# Design review: a minibinder for an Actinoallomurus YbhB/YbcL family protein

Target, a YbhB/YbcL family Raf kinase inhibitor-like protein from Actinoallomurus: MTLRSSAFDDHAEIPKEYSHEAGDVSPPLRWSGVPDRAVELVLRCEDPDAPVGTFVHWLLAGVPPESEGVAAGDPPTGSVPGRNDYGRPGYGGPHPPPGDRPHRYVFRLLALSEPSGMTTGFSAGDLDEAVEDRVLAAGTLVGVYGR

Starting binder, 68 residues: GFEDLSPRDREYYGALAEKLAKRFARRRGRRRVSKEELEEAFRRLIGMPRLPEYFKDKLRFLLEEINR

Here is the predicted structure of the unmutated complex.
């Protein structure tokens, strides 16, 4: 299963237009190779390099298994946003400390064998528990961003 | 300074402190973060050797706002 973006290559810089300072618009993503048995896709974006440990930028559940991507700022109809570490459902963009090394923003798509059961505002912990032993495949895309 | 602290900076720095404060509250068996735990989180961040001084200055400013 493959996860990519039309806006940046794997391990390349995320354009500033998808940053926190530019307004928290989610980047465009595309994916392929979703297993036939998948009943749900889950997408997450996390910064493992943040000062207080992994910072959750985006949690999205209820993504249709037949879908092929999301447009910038336009999550799939019927998808379910989780609470990011800014305290809001949906996407919050990169805002690494200026002068710090560029941070990694790890986008991960998971194909699930069973429904996650997530409702709007779910936490990263809720998602971790819900996906345990249900992941059929995963795709990873890493963007970098520095200030 | 204060004039350099954008709304976006406030949101992110506040989120870092809140994330750390939630850890302190959880260790004490609480679900809600107290003012004291949020203050403790800011002080812990300010004490991190990794963070540059101008970043710590913004955290000190936010800590003062909590105490107003």
């Amino acid at each position: 299963m493959t996860l990519r973006s039309s806006a940046f290559d794997d391990h390349a810089e995320i354009p500033k237009e998808y940053s926190h300072e530019a307004g928290d618009v989610s980047p465009p993503l595309r994916w392929s190779g979703v297993p036939d048995r998948a009943v749900e896709l889950v997408l997450r974006c996390e910064d493992p390099d943040a000062p207080v440990g992994t910072f959750v930028h985006w949690l999205l559940a209820g993504v249709p298994p037949e879908s092929e991507g999301v447009a910038a700022g336009d999550p799939p109809t019927g998808s379910v946003p989780g609470r990011n570490d800014y305290g809001r459902p949906g996407y919050g963009g990169p805002h690494p400390p200026p002068g710090d090394r560029p941070h990694r923003y790890v986008f991960r798509l998971l194909a699930l064998s069973e429904p996650s059961g997530m409702t709007t505002g779910f936490s990263a912990g809720d998602l971790d528990e819900a996906v345990e032993d249900r992941v059929l495949a995963a795709g990873t895309l890493v963007g970098v961003y520095g200030r | 300074g204060f004039e350099d602290l954008s709304p976006r900076d406030r949101e992110y720095y506040g989120a870092l402190a809140e994330k750390l404060a939630k850890r302190f509250a959880r260790r004490r068996g609480r679900r809600r973060v107290s003012k004291e735990e949020l203050e403790e989180a800011f002080r812990r961040l300010i004490g991190m050797p990794r963070l540059p001084e101008y970043f710590k200055d913004k955290l000190r400013f936010l800590l003062e706002e909590i105490n107003r």

The site on the target consisted mostly of loops. It included a stretch from Asp49 to Phe55, a patch around Asp85, Tyr86 and Arg88, a segment from His95 to Asp100, and the helical residues His20 and Glu21. The binder met it with its first helix, one side chain of the second, the following loop and the start of the third helix.

All structures and binding outcomes here are computer predictions, and none was measured. Each design was made from, and compared with, the best one so far, called the reference. Mutations always refer to the binder.

## p.Lys19His

Binder Lys19, in the first helix, lay against target Val52 and Asp85, forming a salt bridge with Asp85 and a hydrogen bond to the Thr54 backbone. With histidine in its place, predicted affinity was essentially unchanged, and the starting design remained the reference.

His19 retained only the Val52 contact. Binder Leu16 also reached Val52, while binder Leu45 lost it. Lysine's polar bonds therefore seemed dispensable, at least with a largely neutral replacement.

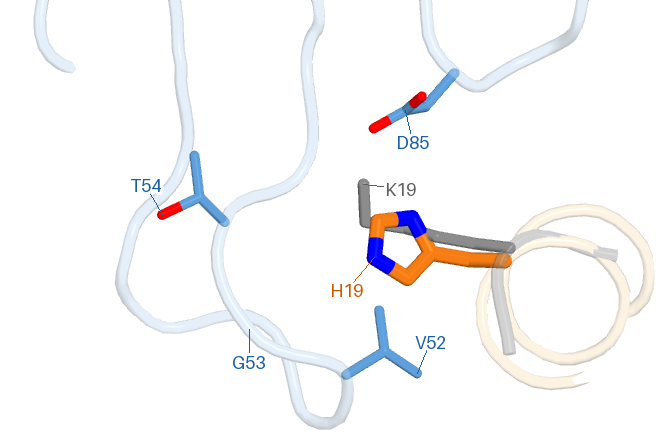
The p.Lys19His site near target Val52, Thr54 and Asp85, with the old side chain in gray, the new one in orange and target residues in blue. Each close-up shows one of several predicted models, with close polar atoms joined by dashes; the discussion ignores those that don't recur across predictions.

## p.Leu45Val

Leu45, in the binder's second helix, rested on target Val52. Shortening it to valine gave a poorer predicted binder, which was set aside.

Val45 only grazed Val52, although binder Leu16 gained a contact there. Valine has less reach than leucine and is less suited to a helix, and either could have contributed.

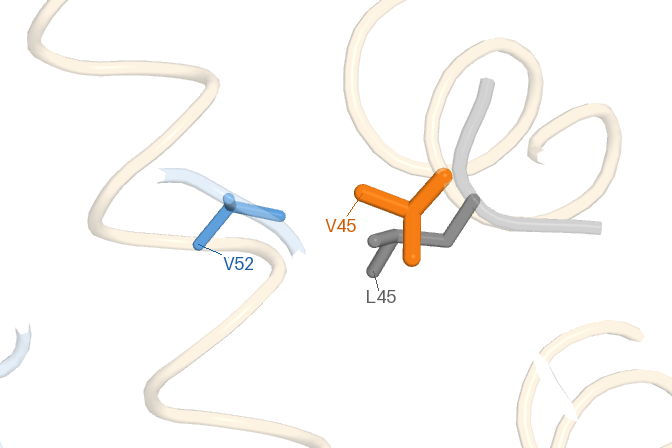
The p.Leu45Val mutation beside target Val52.

## p.Met48Asn

Met48, in the loop after the binder's second helix, brushed target Pro51 and Val52. The asparagine design was predicted to bind about as well as the reference and was not adopted.

Asn48 made no lasting contact with the target. Binder Arg50 lost its bonds to the target's Asp49 backbone and Asp100, while binder Leu16 gained Val52. Neither the methionine nor those arginine bonds appeared essential.

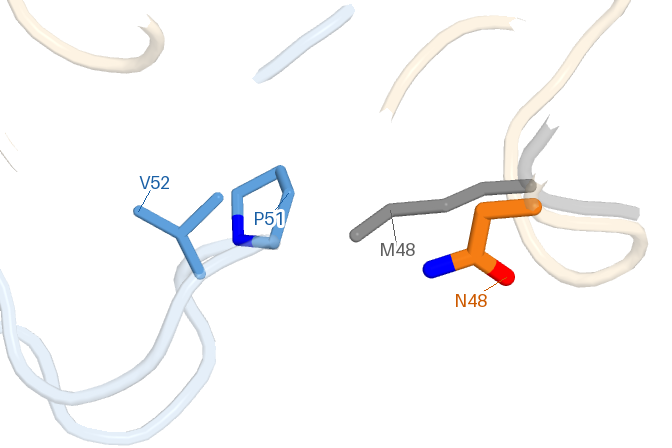
The p.Met48Asn mutation with target Pro51 and Val52.

## p.Arg8Asp

Arg8, early in the binder's first helix, touched target His20 and Glu21, hydrogen-bonded with His20 and formed a salt bridge with Asp24. It also sat near the like charge of target Arg88. Reversing its charge left predicted affinity about level, so arginine stayed.

Asp8 still touched His20 and Glu21 but lost the polar bonds. Relief from Arg88, together with a new hydrogen bond from binder Glu11 to His20, may have offset that loss.

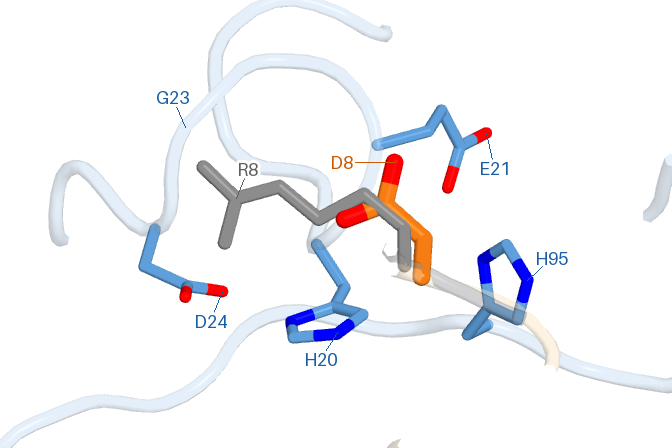
The p.Arg8Asp mutation among target His20, Glu21, Asp24 and His95.

## p.Glu37Asp

Glu37, in the binder's second helix, had no regular contact with the target. When it was shortened to aspartate, predicted affinity rose, and this design became the reference.

Asp37 was also clear of the target. Elsewhere, binder Glu11 gained a hydrogen bond to target His20 and binder Leu16 reached Val52, while binder Leu45 and Phe55 lost their contacts with target Val52 and Pro97, respectively. Both gains had appeared before without benefit, so the contacts did not explain the result.

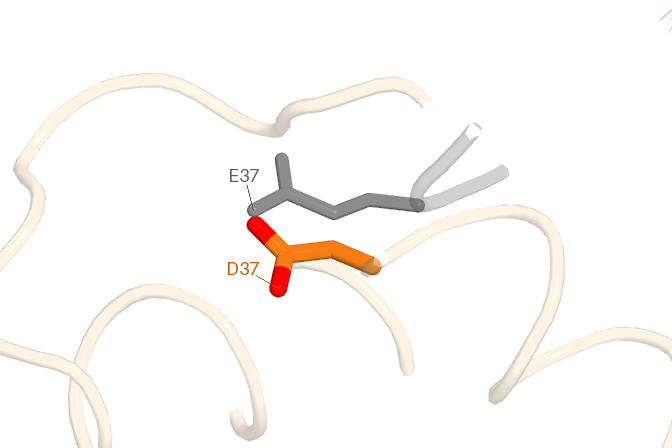
The p.Glu37Asp mutation, with no target residue close enough to be drawn.

## p.Lys19Glu

In the new reference, binder Lys19 still touched target Val52 and bonded with the Thr54 backbone and Asp85. Glutamate here produced a far poorer predicted binder and was rejected.

Glu19 lost the Val52 contact and both polar bonds, and placed its negative charge against Asp85. Binder Arg8 also slipped off target Glu21. Because histidine had shed the same bonds at no evident cost, repulsion from Asp85 was the likelier cause, perhaps compounded by leaving Val52.

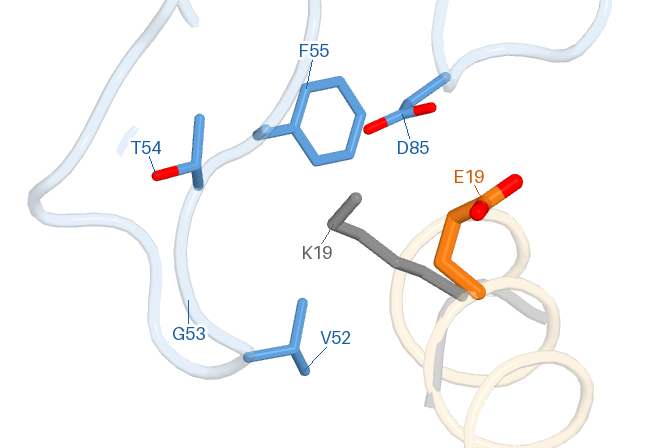
The p.Lys19Glu mutation near target Val52, Thr54, Phe55 and Asp85.

## p.Tyr12Thr

Tyr12, in the binder's first helix, nestled among the rings of target Phe55, Tyr86 and His95. Predicted affinity fell sharply with threonine, and tyrosine was retained.

Of those three partners, Thr12 reached only His95. Binder Leu16 lost target Val52, and binder Phe55 regained target Pro97. A small, branched side chain probably left much of this aromatic cluster uncovered.

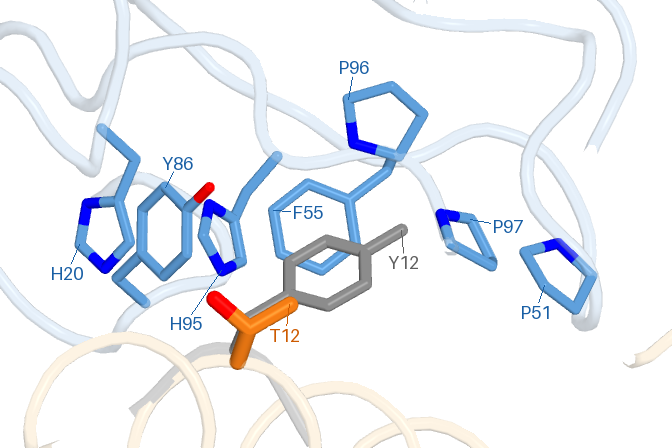
The p.Tyr12Thr mutation facing target Phe55, Tyr86 and His95.

## p.Arg23Leu

Binder Arg23, farther along the first helix, donated a hydrogen bond to the backbone of target Val52. Swapping in leucine made little difference to predicted binding, and the reference stood.

Leucine's side chain cannot form that bond, and it found no other stable contact. The bond probably contributed little, as is common where water can supply the same interaction.

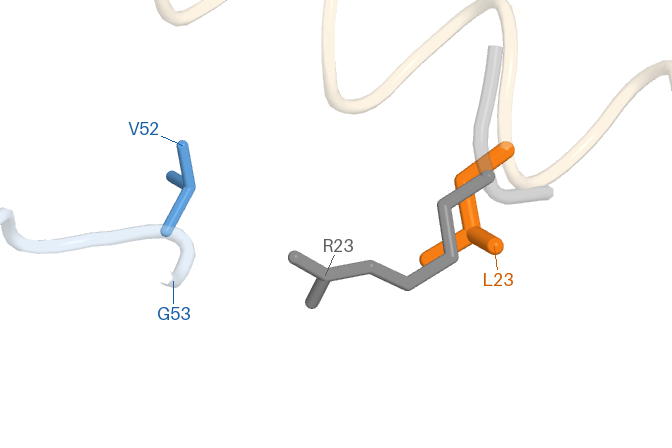
The p.Arg23Leu mutation beside target Val52 and Gly53.

## p.Leu20Glu

Leu20, also in the binder's first helix, only skimmed target Val52 in this reference. The glutamate design was predicted to bind much as before and was not carried forward.

Glu20 made fuller contact with Val52, presumably through the nonpolar part of its side chain. An acid was thus tolerated immediately after position 19, suggesting that the earlier penalty was specific to facing Asp85.

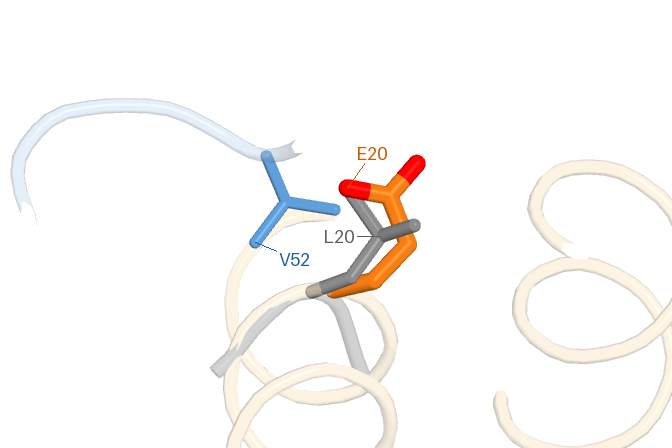
The p.Leu20Glu mutation next to target Val52.

## p.Ala15Arg

Binder Ala15, in the first helix, sat against target Phe55 and Tyr86. The design with arginine was predicted to bind worse, so alanine remained.

Arg15 touched Asp85 and Tyr86, lost Phe55 and came close to the positive charge of target Arg83. Repulsion, or the loss of alanine's close fit against the rings, could account for the decline.

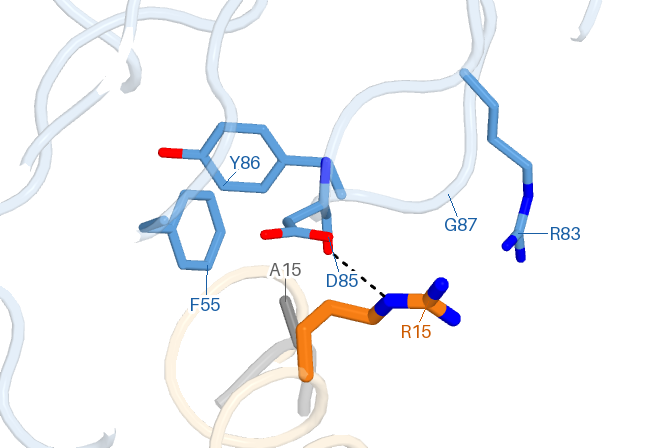
The p.Ala15Arg mutation among target Phe55, Arg83, Asp85 and Tyr86.

## p.Phe42Tyr + p.Pro52Asn

Phe42, in the binder's second helix, made no persistent target contact, while Pro52, in the following loop, lightly touched target Pro97 and Pro98. The double mutant was a better predicted binder and became the reference.

Tyr42 stayed off the target, whereas Asn52 hydrogen-bonded to the Pro98 backbone. Unlike proline, asparagine can donate a hydrogen bond to a backbone carbonyl. That offered a plausible explanation, but neither mutation was tried alone, so the gain belonged to the pair.

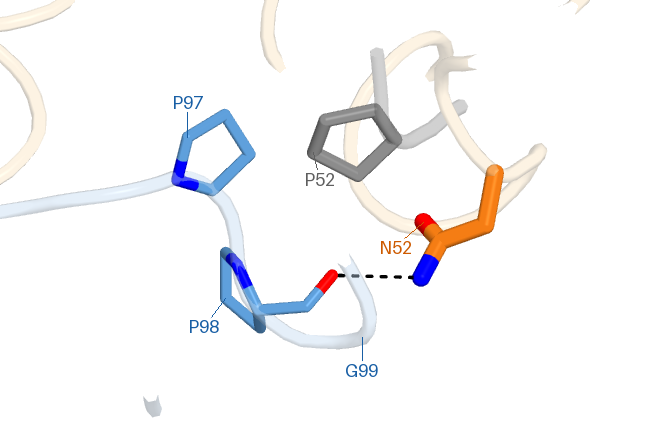
The p.Pro52Asn mutation beside target Pro97, Pro98 and Gly99.

## p.Tyr12Leu

Binder Tyr12 still lay among target Phe55, Tyr86 and His95. Replacing it with leucine lowered predicted affinity, and the mutation was dropped.

Leu12 touched all three rings. Elsewhere, binder Arg50 lost a hydrogen bond to target His103 and binder Leu51 left Pro97, while binder Leu45 and Tyr54 gained contacts with target Val52 and Pro98. Leucine cost less than threonine had, though against a different reference. Together they suggested that nonpolar bulk helped here and that a broad aromatic ring fitted better still.

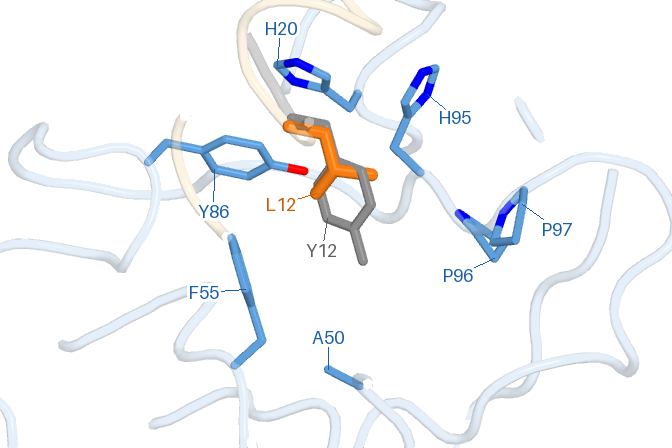
The p.Tyr12Leu mutation within reach of target Phe55, Tyr86 and His95.

## p.Glu11Asp

Glu11, in the binder's first helix, touched target His20 and Tyr86, with a hydrogen bond to His20 and a salt bridge to Arg88. Predicted affinity held steady with aspartate, and the reference was unchanged.

Asp11 preserved both polar bonds but no longer reached Tyr86, while binder Tyr54 gained a contact with target Pro98. Either length of acid seemed able to serve His20 and Arg88.

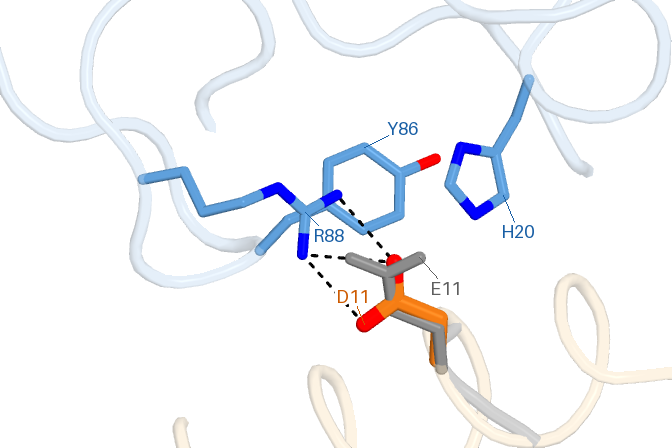
The p.Glu11Asp mutation with target His20, Tyr86 and Arg88.

## p.Phe55Gln

The binder's Phe55, in its third helix, leaned on target Pro97. With glutamine there, the design was predicted to bind better and took over as the reference.

Gln55 kept the Pro97 contact. Binder Leu45 and Tyr54 gained contacts with target Val52 and Pro98, and binder Glu11 moved near the like charge of Asp24. Binder Leu16 left Val52, Met48 left Pro51, and Arg50 lost its salt bridge to Asp100. Pro97 apparently did not need an aromatic partner, but these mixed shifts gave no clear reason for the gain.

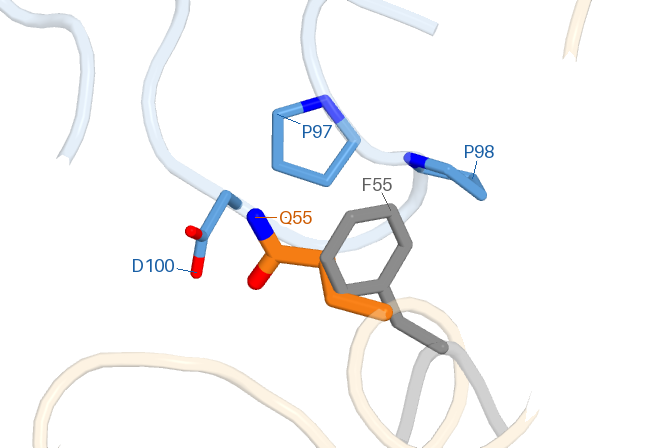
The p.Phe55Gln mutation near target Pro97, Pro98 and Asp100.

## p.Ile66Leu

Ile66, late in the binder's third helix, did not engage the target. Leucine gave an equivalent predicted binder and was not kept.

Leu66 was likewise outside the interface, where exchanging similar nonpolar side chains would be expected to matter little.

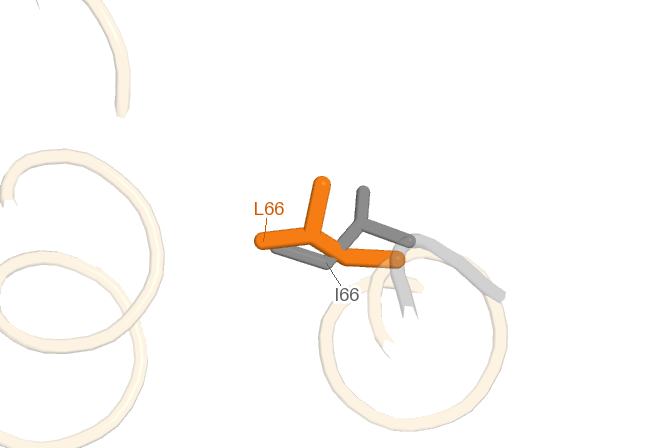
The p.Ile66Leu mutation, with no target residue near enough to show.

## p.Glu18Met

Binder Glu18 belonged to the first helix but had no consistent target partner. Predicted binding scarcely moved with methionine, so glutamate stayed.

Met18 found no partner either. Although next to Lys19 in sequence, this position appeared to take little part in recognition.

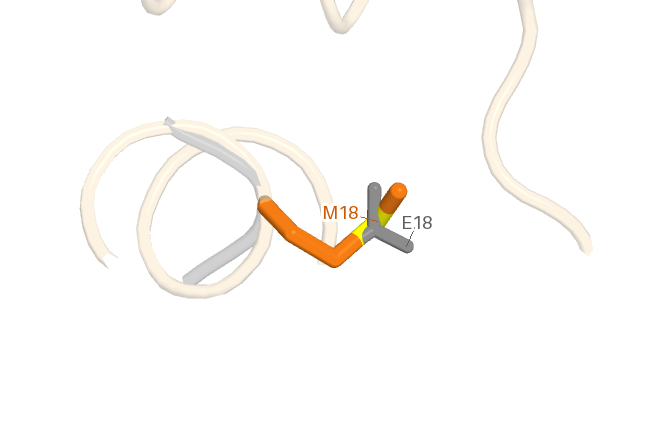
The p.Glu18Met mutation, with no target residue within drawing range.

## The final design

The best design carried p.Glu37Asp + p.Phe42Tyr + p.Pro52Asn + p.Phe55Gln. It was predicted to bind far better than the starting binder, and its interface was modelled with confidence.

Final sequence: GFEDLSPRDREYYGALAEKLAKRFARRRGRRRVSKEDLEEAYRRLIGMPRLNEYQKDKLRFLLEEINR

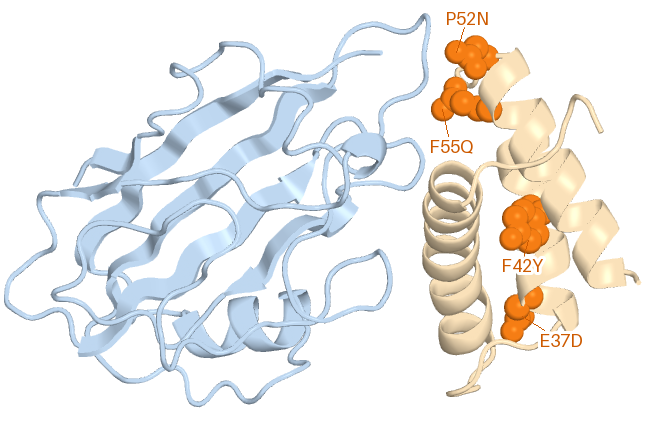
The whole final complex, with the target in pale blue, the binder in pale orange and side chains that differ from the start as orange spheres.

## What the predictions favor at this site

The binder's first helix carried most of the interface. The predictions favored a large aromatic side chain at binder position 12, among target Phe55, Tyr86 and His95, and alanine over arginine at position 15. Position 19 accepted lysine or histidine opposite target Asp85, and either acid at position 11 paired with target Arg88. Binder Asp9, bonded to target His95 and Arg147, and Leu16, against target Pro51 and Phe55, were never varied.

Beyond that helix, leucine was preferred to valine at binder position 45, near target Val52. Polar amides suited the target's Pro97 and Pro98, with glutamine at binder position 55 and asparagine at 52, the latter tested only together with Tyr42. Asp37 was favored for reasons that remained unclear. Binder positions 8, 18, 20, 23, 48 and 66 each tolerated the one substitution tried.

Above all, the predictions argued against shrinking binder Tyr12 to a small side chain or placing an acid opposite target Asp85. Leucine at binder position 12, arginine at 15 and valine at 45 carried smaller but clear predicted costs.